A valine in a surface loop lies at the centre of the binding site on the target, a beta-lactamase-inhibitor-like PepSY-like domain-containing protein from Prevotellaceae. All three complementarity-determining regions (CDRs) of the starting nanobody touch it. Every structure and binding outcome described here is computed, not measured.

Target sequence: MKKIVLSIGLITLASYSFAQENRPFKGYYENEEYKVYLKFNFYDNNLTVPGQEIFGKLPGFLGDKLDGRKWLISDAKIINNKEADVSMINDVGSEDLKAKIQLLNDSTLRLKQVEGSVLKIARSGKWVRIPKILEFRPHK

Starting nanobody: QVQLQESGGGLVQAGGSLRLSCAVSGISVSSSALYWYRQAPGKQRELVAIILGIGRAAYADSAKGRFTISRDNTKNTVYLQMDNLKPEDTAVYYCNAIIDFGRYWGQGTQVTVSS

The two are predicted to dock like this:
């Protein structure tokens, strides 16, 4: 009796709280190794990308702490509370790709490149490739 | 070597139309962003329109609803169709491309809109 009642109550409360308060696909995450960051809001699609304002508001972007080049998130589809599919284009539109954003826990976002070009960032006039799977932590 | 050459400028009365062309060599217009900028006398150069390699276009507020950027991949040429021209559209119009770490400009074409 007590175990069954507690299990039902916990499931209901957890489900209710999760559905009411959690917007997991709105955030600001960073990767320290590559000095890159993700800003996104897949609910409101309301990000203005610095230097790319002519495109208006977008679902998000990947930025770089060491360079002004950007990758735009041109489209985002939330699959469930842990996963979204995104389309990305570089800031000149010469390359594009599809990726998954996976929320592994409260402190870890995984960006997984699945199809198309390879994400890359500028370092001292050369391109550096971003790994196909890269993990990010919440910005403090 | 990347080269850009604008043409199609000229003198036109207010309310008229012009079609600018940017002939591109050394790169494919489908693999880079192509921009139209303009510079009026005594003013800073300003962005008018962009077409991305994937074909997506965007416009400055001053151009929306009047100007259309397009391209012909077989001629490797980008166009700016300018309709309902106004005297404030008078400027030298420049084609610009960004590829990797380089930015390339054409020589410009003069557009003059008389009242």
């Amino acid at each position: 009796m007590k175990k069954i009642v507690l299990s039902i109550g916990l499931i209901t409360l957890a489900s209710y709280s999760f559905a009411q308060e959690n917007r997991p696909f709105k955030g600001y995450y960073e990767n320290e190794e590559y000095k890159v960051y993700l800003k996104f809001n897949f609910y409101d699609n309301n990000l203005t990308v610095p230097g790319q304002e002519i495109f208006g508001k977008l679902p998000g972007f990947l930025g770089d702490k060491l360079d002004g080049r950007k990758w735009l998130i041109s489209d985002a589809k939330i699959i469930n509370n842990k996963e979204a599919d995104v389309s990305m284009i570089n800031d000149v539109g010469s390359e594009d790709l599809k990726a998954k954003i996976q929320l592994l826990n409260d402190s870890t976002l995984r960006l997984k490149q699945v199809e198309g070009s390879v994400l890359k960032i500028a370092r001292s006039g050369k391109w550096v490739r971003i790994p196909k799977i890269l993990e990010f932590r919440p910005h403090k | 070597q990347v080269q850009l050459q604008e043409s199609g400028g000229g003198l036109v009365q207010a309310g008229g139309s012009l079609r600018l062309s940017c002939a591109v060599s050394g790169i494919s217009v489908s693999s880079s962003a192509l921009y139209w900028y303009r510079q009026a006398p005594g003013k800073q150069r300003e962005l008018v329109a962009i077409i991305l390699g994937i074909g997506r276009a965007a416009y400055a507020d001053s151009a929306k609803g009047r100007f259309t950027i397009s391209r012909d991949n077989t001629k490797n040429t980008v166009y700016l169709q300018m309709d309902n021209l106004k005297p404030e559209d008078t400027a030298v119009y420049y084609c610009n491309a960004i590829i990797d770490f380089g930015r390339y400009w054409g020589q410009g074409t003069q557009v003059t809109v008389s009242s």

Residues are numbered sequentially along each chain, not by an antibody scheme. The central valine, target Val92, meets binder Ala33, Leu52 and Ile98. On one side, the target's helical Ile54 and Phe55 lie against CDR2, with the former also touching framework Leu47. On the other, CDR3 reaches target Arg69 and a patch around Trp127.

## Design 1: Leu52Ala

Replacing binder Leu52 with alanine decreases predicted affinity. The CDR2 leucine rests against target Phe55, Val92 and Gly93, whereas the alanine design cannot be placed with confidence. A methyl group is probably too short to span this largely nonpolar surface.

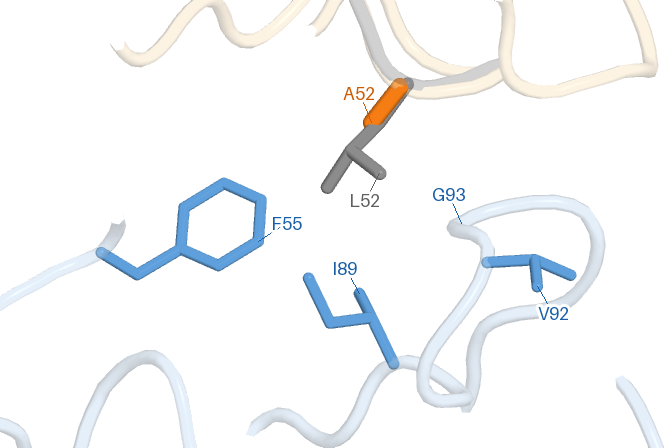
Leu52Ala laid onto the earlier pose, with the old side chain gray, the new one orange, and target Phe55, Ile89, Val92 and Gly93 blue. Here and below, any dashes link polar atoms that lie close in one sampled model; the text goes by what most predictions agree on, which may be fewer bonds.

## Design 2: Ile54Leu

Ile54Leu, in the binder's CDR2, comes out behind the starting design in the prediction. The isoleucine touches target Ile89 and forms a backbone hydrogen bond with Gly93; leucine yields no reliable binding mode. Since the two are isomers, shape is a likelier cause than hydrophobicity.

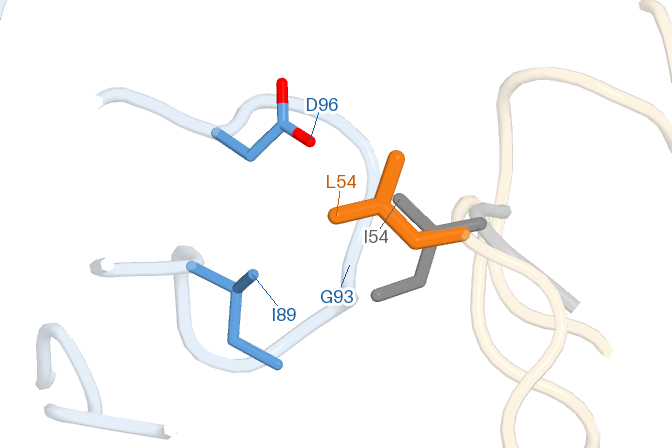
Ile54Leu laid onto the earlier pose, near target Ile89, Gly93 and Asp96.

## Design 3: Phe101Tyr

In CDR3, Phe101Tyr is expected to reduce affinity. The phenylalanine lies against target Ala122, Gly125, Lys126 and Trp127, and with tyrosine the complex becomes uncertain. The added hydroxyl may lack room, or may be buried without a hydrogen-bonding partner.

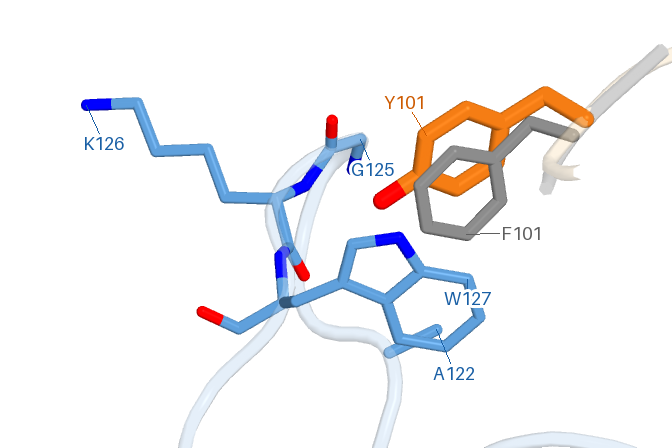
Phe101Tyr beside target Ala122, Gly125, Lys126 and Trp127.

## Design 4: Phe101Ile

Isoleucine at the same binder position gives a predicted loss. No dependable arrangement takes the place of the ring's contacts around target Trp127. Together with the tyrosine result, this suggests that the patch prefers a side chain that is both flat and nonpolar.

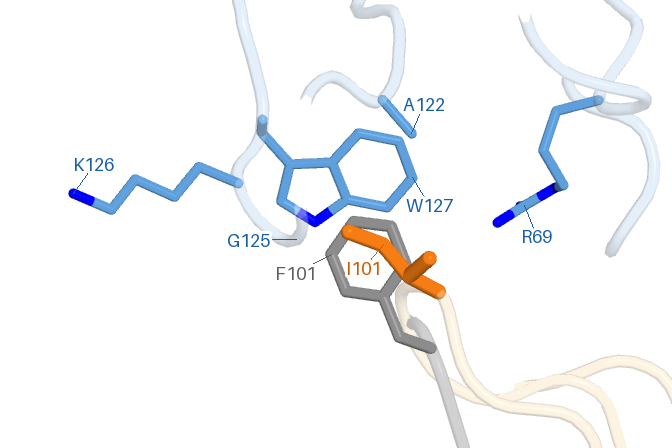
Phe101Ile with target Arg69, Ala122, Gly125, Lys126 and Trp127.

## Design 5: Gly53Ala

Predicted affinity increases with Gly53Ala in CDR2. The glycine forms a backbone hydrogen bond with target Gly93, while the alanine instead leans on target Ser94. Its methyl group adds contact surface and may also restrict the flexibility of the loop. This becomes the best design so far, and Ala53 is carried forward.

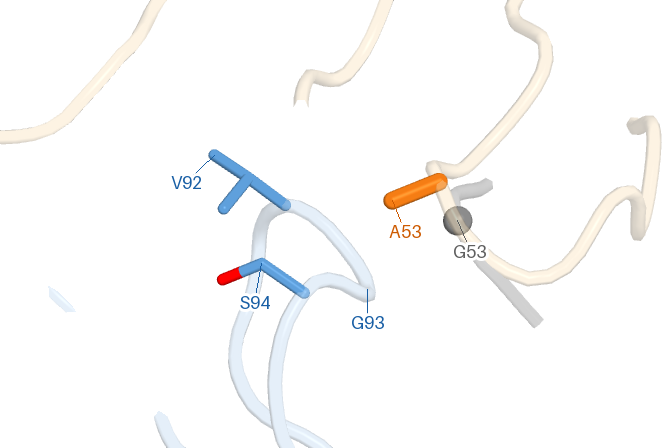
Gly53Ala next to target Val92, Gly93 and Ser94.

## Design 6: Ala33Trp

The CDR1 replacement Ala33Trp produces a large predicted loss against the best design so far. Alanine sits directly against target Val92, and the tryptophan design finds no convincing fit. The bulky indole probably prevents the target loop from approaching closely.

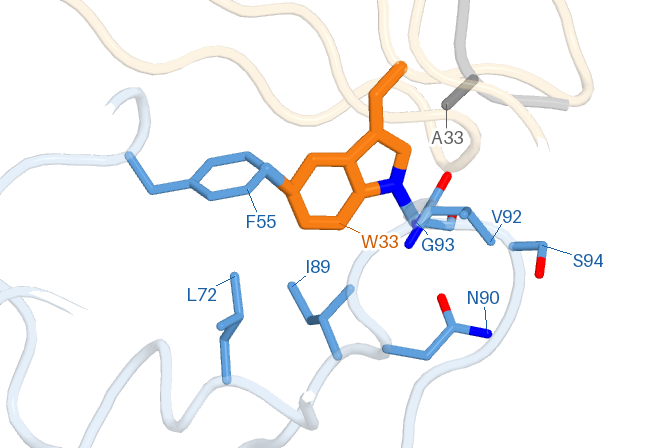
Ala33Trp among target residues including Phe55, Leu72, Ile89 and Val92.

## Design 7: Ile54Asn

With Ile54Asn in CDR2, the binder comes out far ahead in the prediction. The backbone hydrogen bond with target Gly93 persists, the contact with target Ile89 disappears, and binder Arg56 now settles against target Phe55. Asparagine readily adopts turn conformations that are difficult for isoleucine, so it may reshape the loop and bring the arginine to the aromatic ring. Asn54 joins Ala53 in the best design so far.

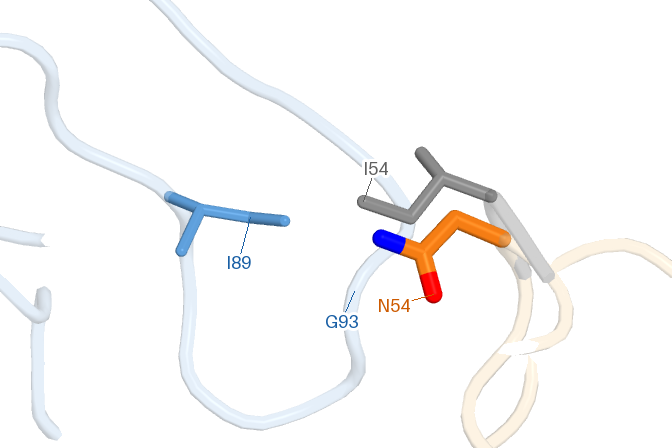
Ile54Asn with target Ile89 and Gly93.

## Design 8: Leu52Tyr

Leu52Tyr in CDR2 leaves predicted affinity essentially unchanged. Tyrosine keeps the leucine's contacts with target Phe55, Val92 and Gly93, extends to Ile89 and Asp91, and hydrogen-bonds to target Gln52. The wider contacts do not explain the level result, although the cost of burying polar groups might offset them. The best design so far keeps leucine.

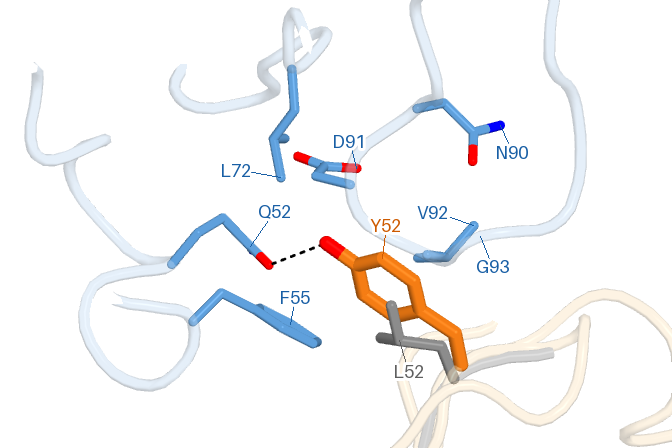
Leu52Tyr among target residues including Gln52, Phe55, Asp91 and Val92.

## Design 9: Ala53Thr, Arg56Lys and Ala57Thr

Together, the CDR2 replacements Ala53Thr, Arg56Lys and Ala57Thr are expected to reduce affinity greatly. Beforehand, Ala53 touches target Ser94 and shares a backbone hydrogen bond with Val92, Arg56 lies on target Phe55, and Ala57 has no consistent contact. Afterwards, the binder's position is unresolved. Crowding at position 53 or removal of the flat guanidinium group could contribute, but the effects cannot be separated.

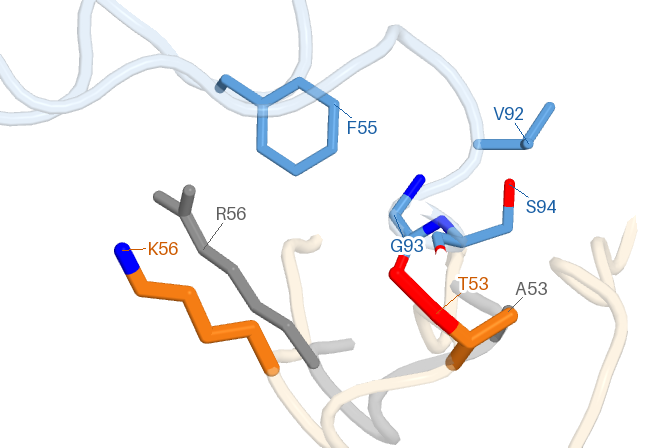
Ala53Thr and Arg56Lys near target Phe55, Val92, Gly93 and Ser94.

## Design 10: Asn54Gln

Lengthening binder Asn54 to glutamine sharply decreases predicted affinity. The backbone bond to target Gly93 remains and contact with Ile89 returns, but binder Arg56 leaves target Phe55. This resembles the pattern with isoleucine and suggests that an amide alone is not enough to support the loop's arrangement.

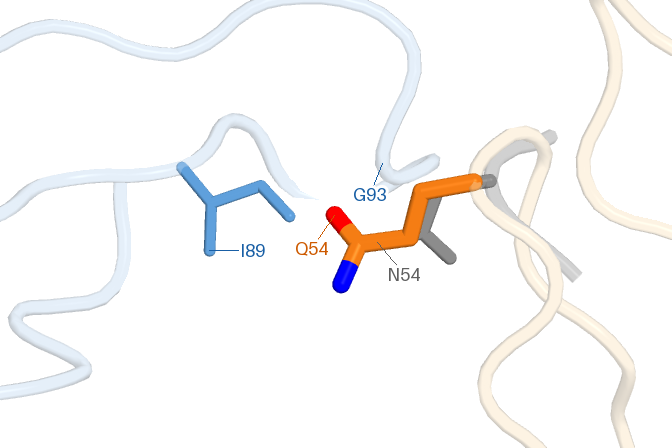
Asn54Gln beside target Ile89 and Gly93.

## Design 11: Leu52Ile

The binder carrying Leu52Ile comes out far behind in the prediction. Both side chains touch target Phe55, Val92 and Gly93, so the contacts offer no explanation. Branching next to the backbone may strain CDR2 or worsen its fit.

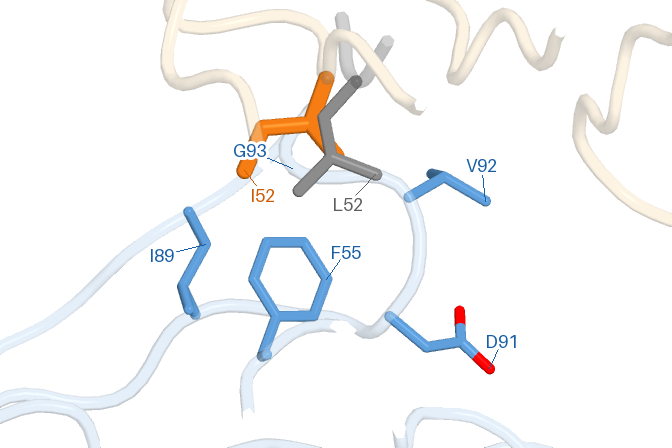
Leu52Ile with target Phe55, Ile89, Asp91, Val92 and Gly93.

## Design 12: Ser32Leu

Ser32Leu in CDR1 brings a predicted loss. Serine only grazes target Val92, and leucine does no more. The cause is not evident from the contacts, though a larger hydrophobic group left exposed would gain little here.

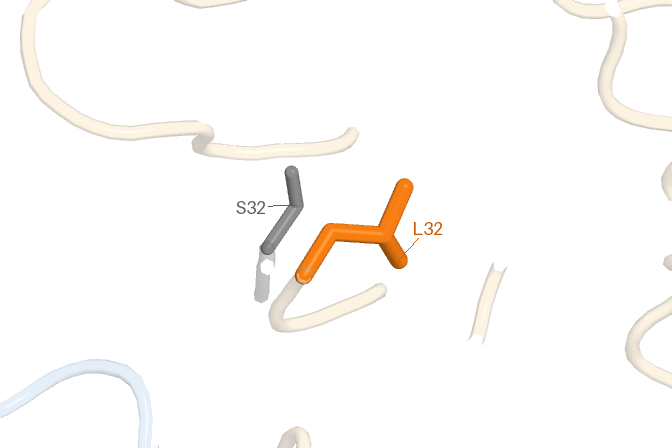
Ser32Leu, with no target residue near enough to be drawn.

## Design 13: Asn54Asp

Exchanging binder Asn54 for aspartate is expected to reduce affinity substantially. The backbone bond to target Gly93 survives, but binder Arg56 again loses target Phe55. Aspartate is close to asparagine in size, so its charge or its lack of a side-chain hydrogen-bond donor may be responsible. Among the residues tried here, only asparagine is accompanied by the arginine contact.

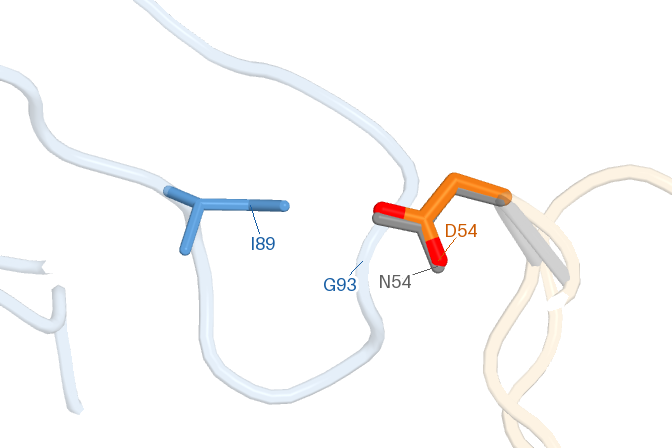
Asn54Asp near target Ile89 and Gly93.

## Design 14: Asp100Ser

For Asp100Ser in CDR3, the predicted loss is large. Serine preserves the backbone hydrogen bond to target Arg69 but loses the hydrogen bond to target Trp127. It also removes a negative charge near that arginine, so the carboxylate may matter for both its reach and its charge.

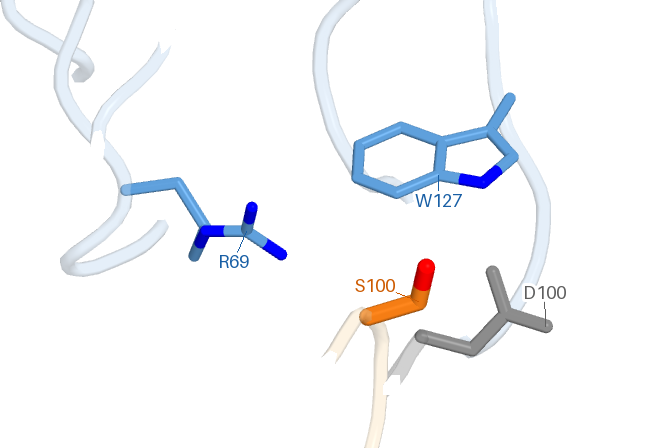
Asp100Ser with target Arg69 and Trp127.

## Design 15: Ser32Ala, Leu52Tyr and Ile98Arg

Combining Ser32Ala, Leu52Tyr and Ile98Arg, one in each CDR, gives a predicted gain. Ala32, like serine, only brushes target Val92. Tyr52 retains the leucine's contacts, adds target Leu72, Ile89 and Asp91, and hydrogen-bonds to target Gln52. Arg98 keeps the isoleucine's contact with Val92 and also lies against target Arg69, despite their like charges.

Tyrosine alone makes no clear difference in Design 8, so the gain may arise from the other replacements or from the combination. None can be credited individually, and all three enter the best design so far.

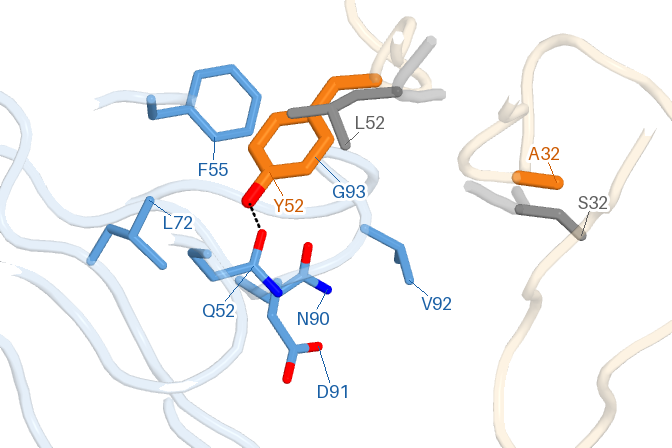
Leu52Tyr and Ser32Ala, with target residues including Gln52, Phe55, Leu72 and Val92.

## Design 16: Ala33Val

With Ala33Val in CDR1, predicted affinity decreases steeply. Alanine rests on target Val92, whereas the valine design has no well-defined placement. As with tryptophan, the likely cause is lack of space, here for even a modest increase in bulk.

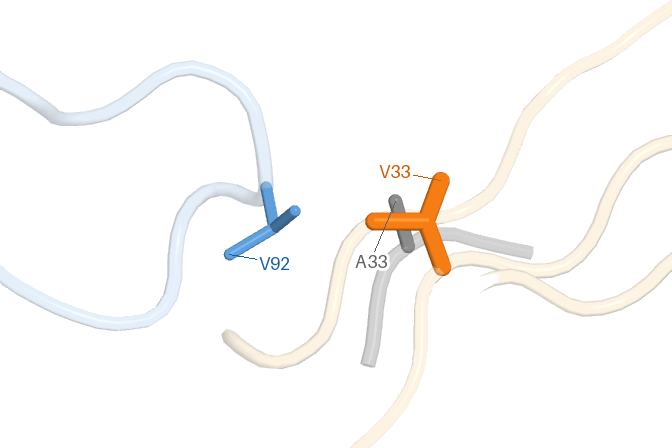
Ala33Val beside target Val92.

## The best design and the target's preferences

Design 15 is the best overall, carrying Ser32Ala, Leu52Tyr, Gly53Ala, Ile54Asn and Ile98Arg. It comes out far ahead of the starting nanobody in the prediction, and its interface is modelled with confidence.

Final sequence: QVQLQESGGGLVQAGGSLRLSCAVSGISVSSAALYWYRQAPGKQRELVAIIYANGRAAYADSAKGRFTISRDNTKNTVYLQMDNLKPEDTAVYYCNARIDFGRYWGQGTQVTVSS

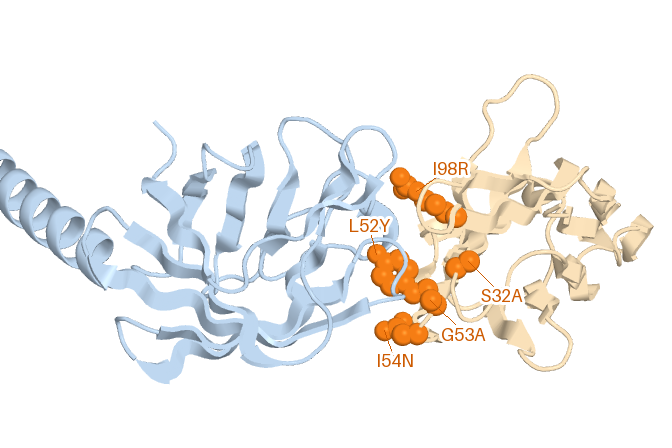
The whole final complex, with the target pale blue, the binder pale orange and the side chains that differ from the start as orange spheres.

The predictions favor a binder that fits closely around the target loop from Val92 to Ser94. Alanine suits binder positions 33 and 53, and the backbones of residues 53 and 54 supply hydrogen bonds to this loop. Position 52 takes leucine or tyrosine to bridge target Phe55 and Val92. Asparagine is strongly preferred at position 54, apparently because it lets binder Arg56 join Leu47, Ile50 and Ala58 in covering the target helix. In CDR3, the favored residues are aspartate at 100, near target Arg69 and Trp127, and phenylalanine at 101. Binder Ala32 and Arg98 are supported only in combination with Tyr52.

The same predictions disfavor added bulk at position 33, leucine at 32, alanine or isoleucine at 52, and serine at 100. Chemical similarity is a poor guide at this site: glutamine or aspartate for Asn54, and tyrosine or isoleucine for Phe101, are all expected to reduce affinity.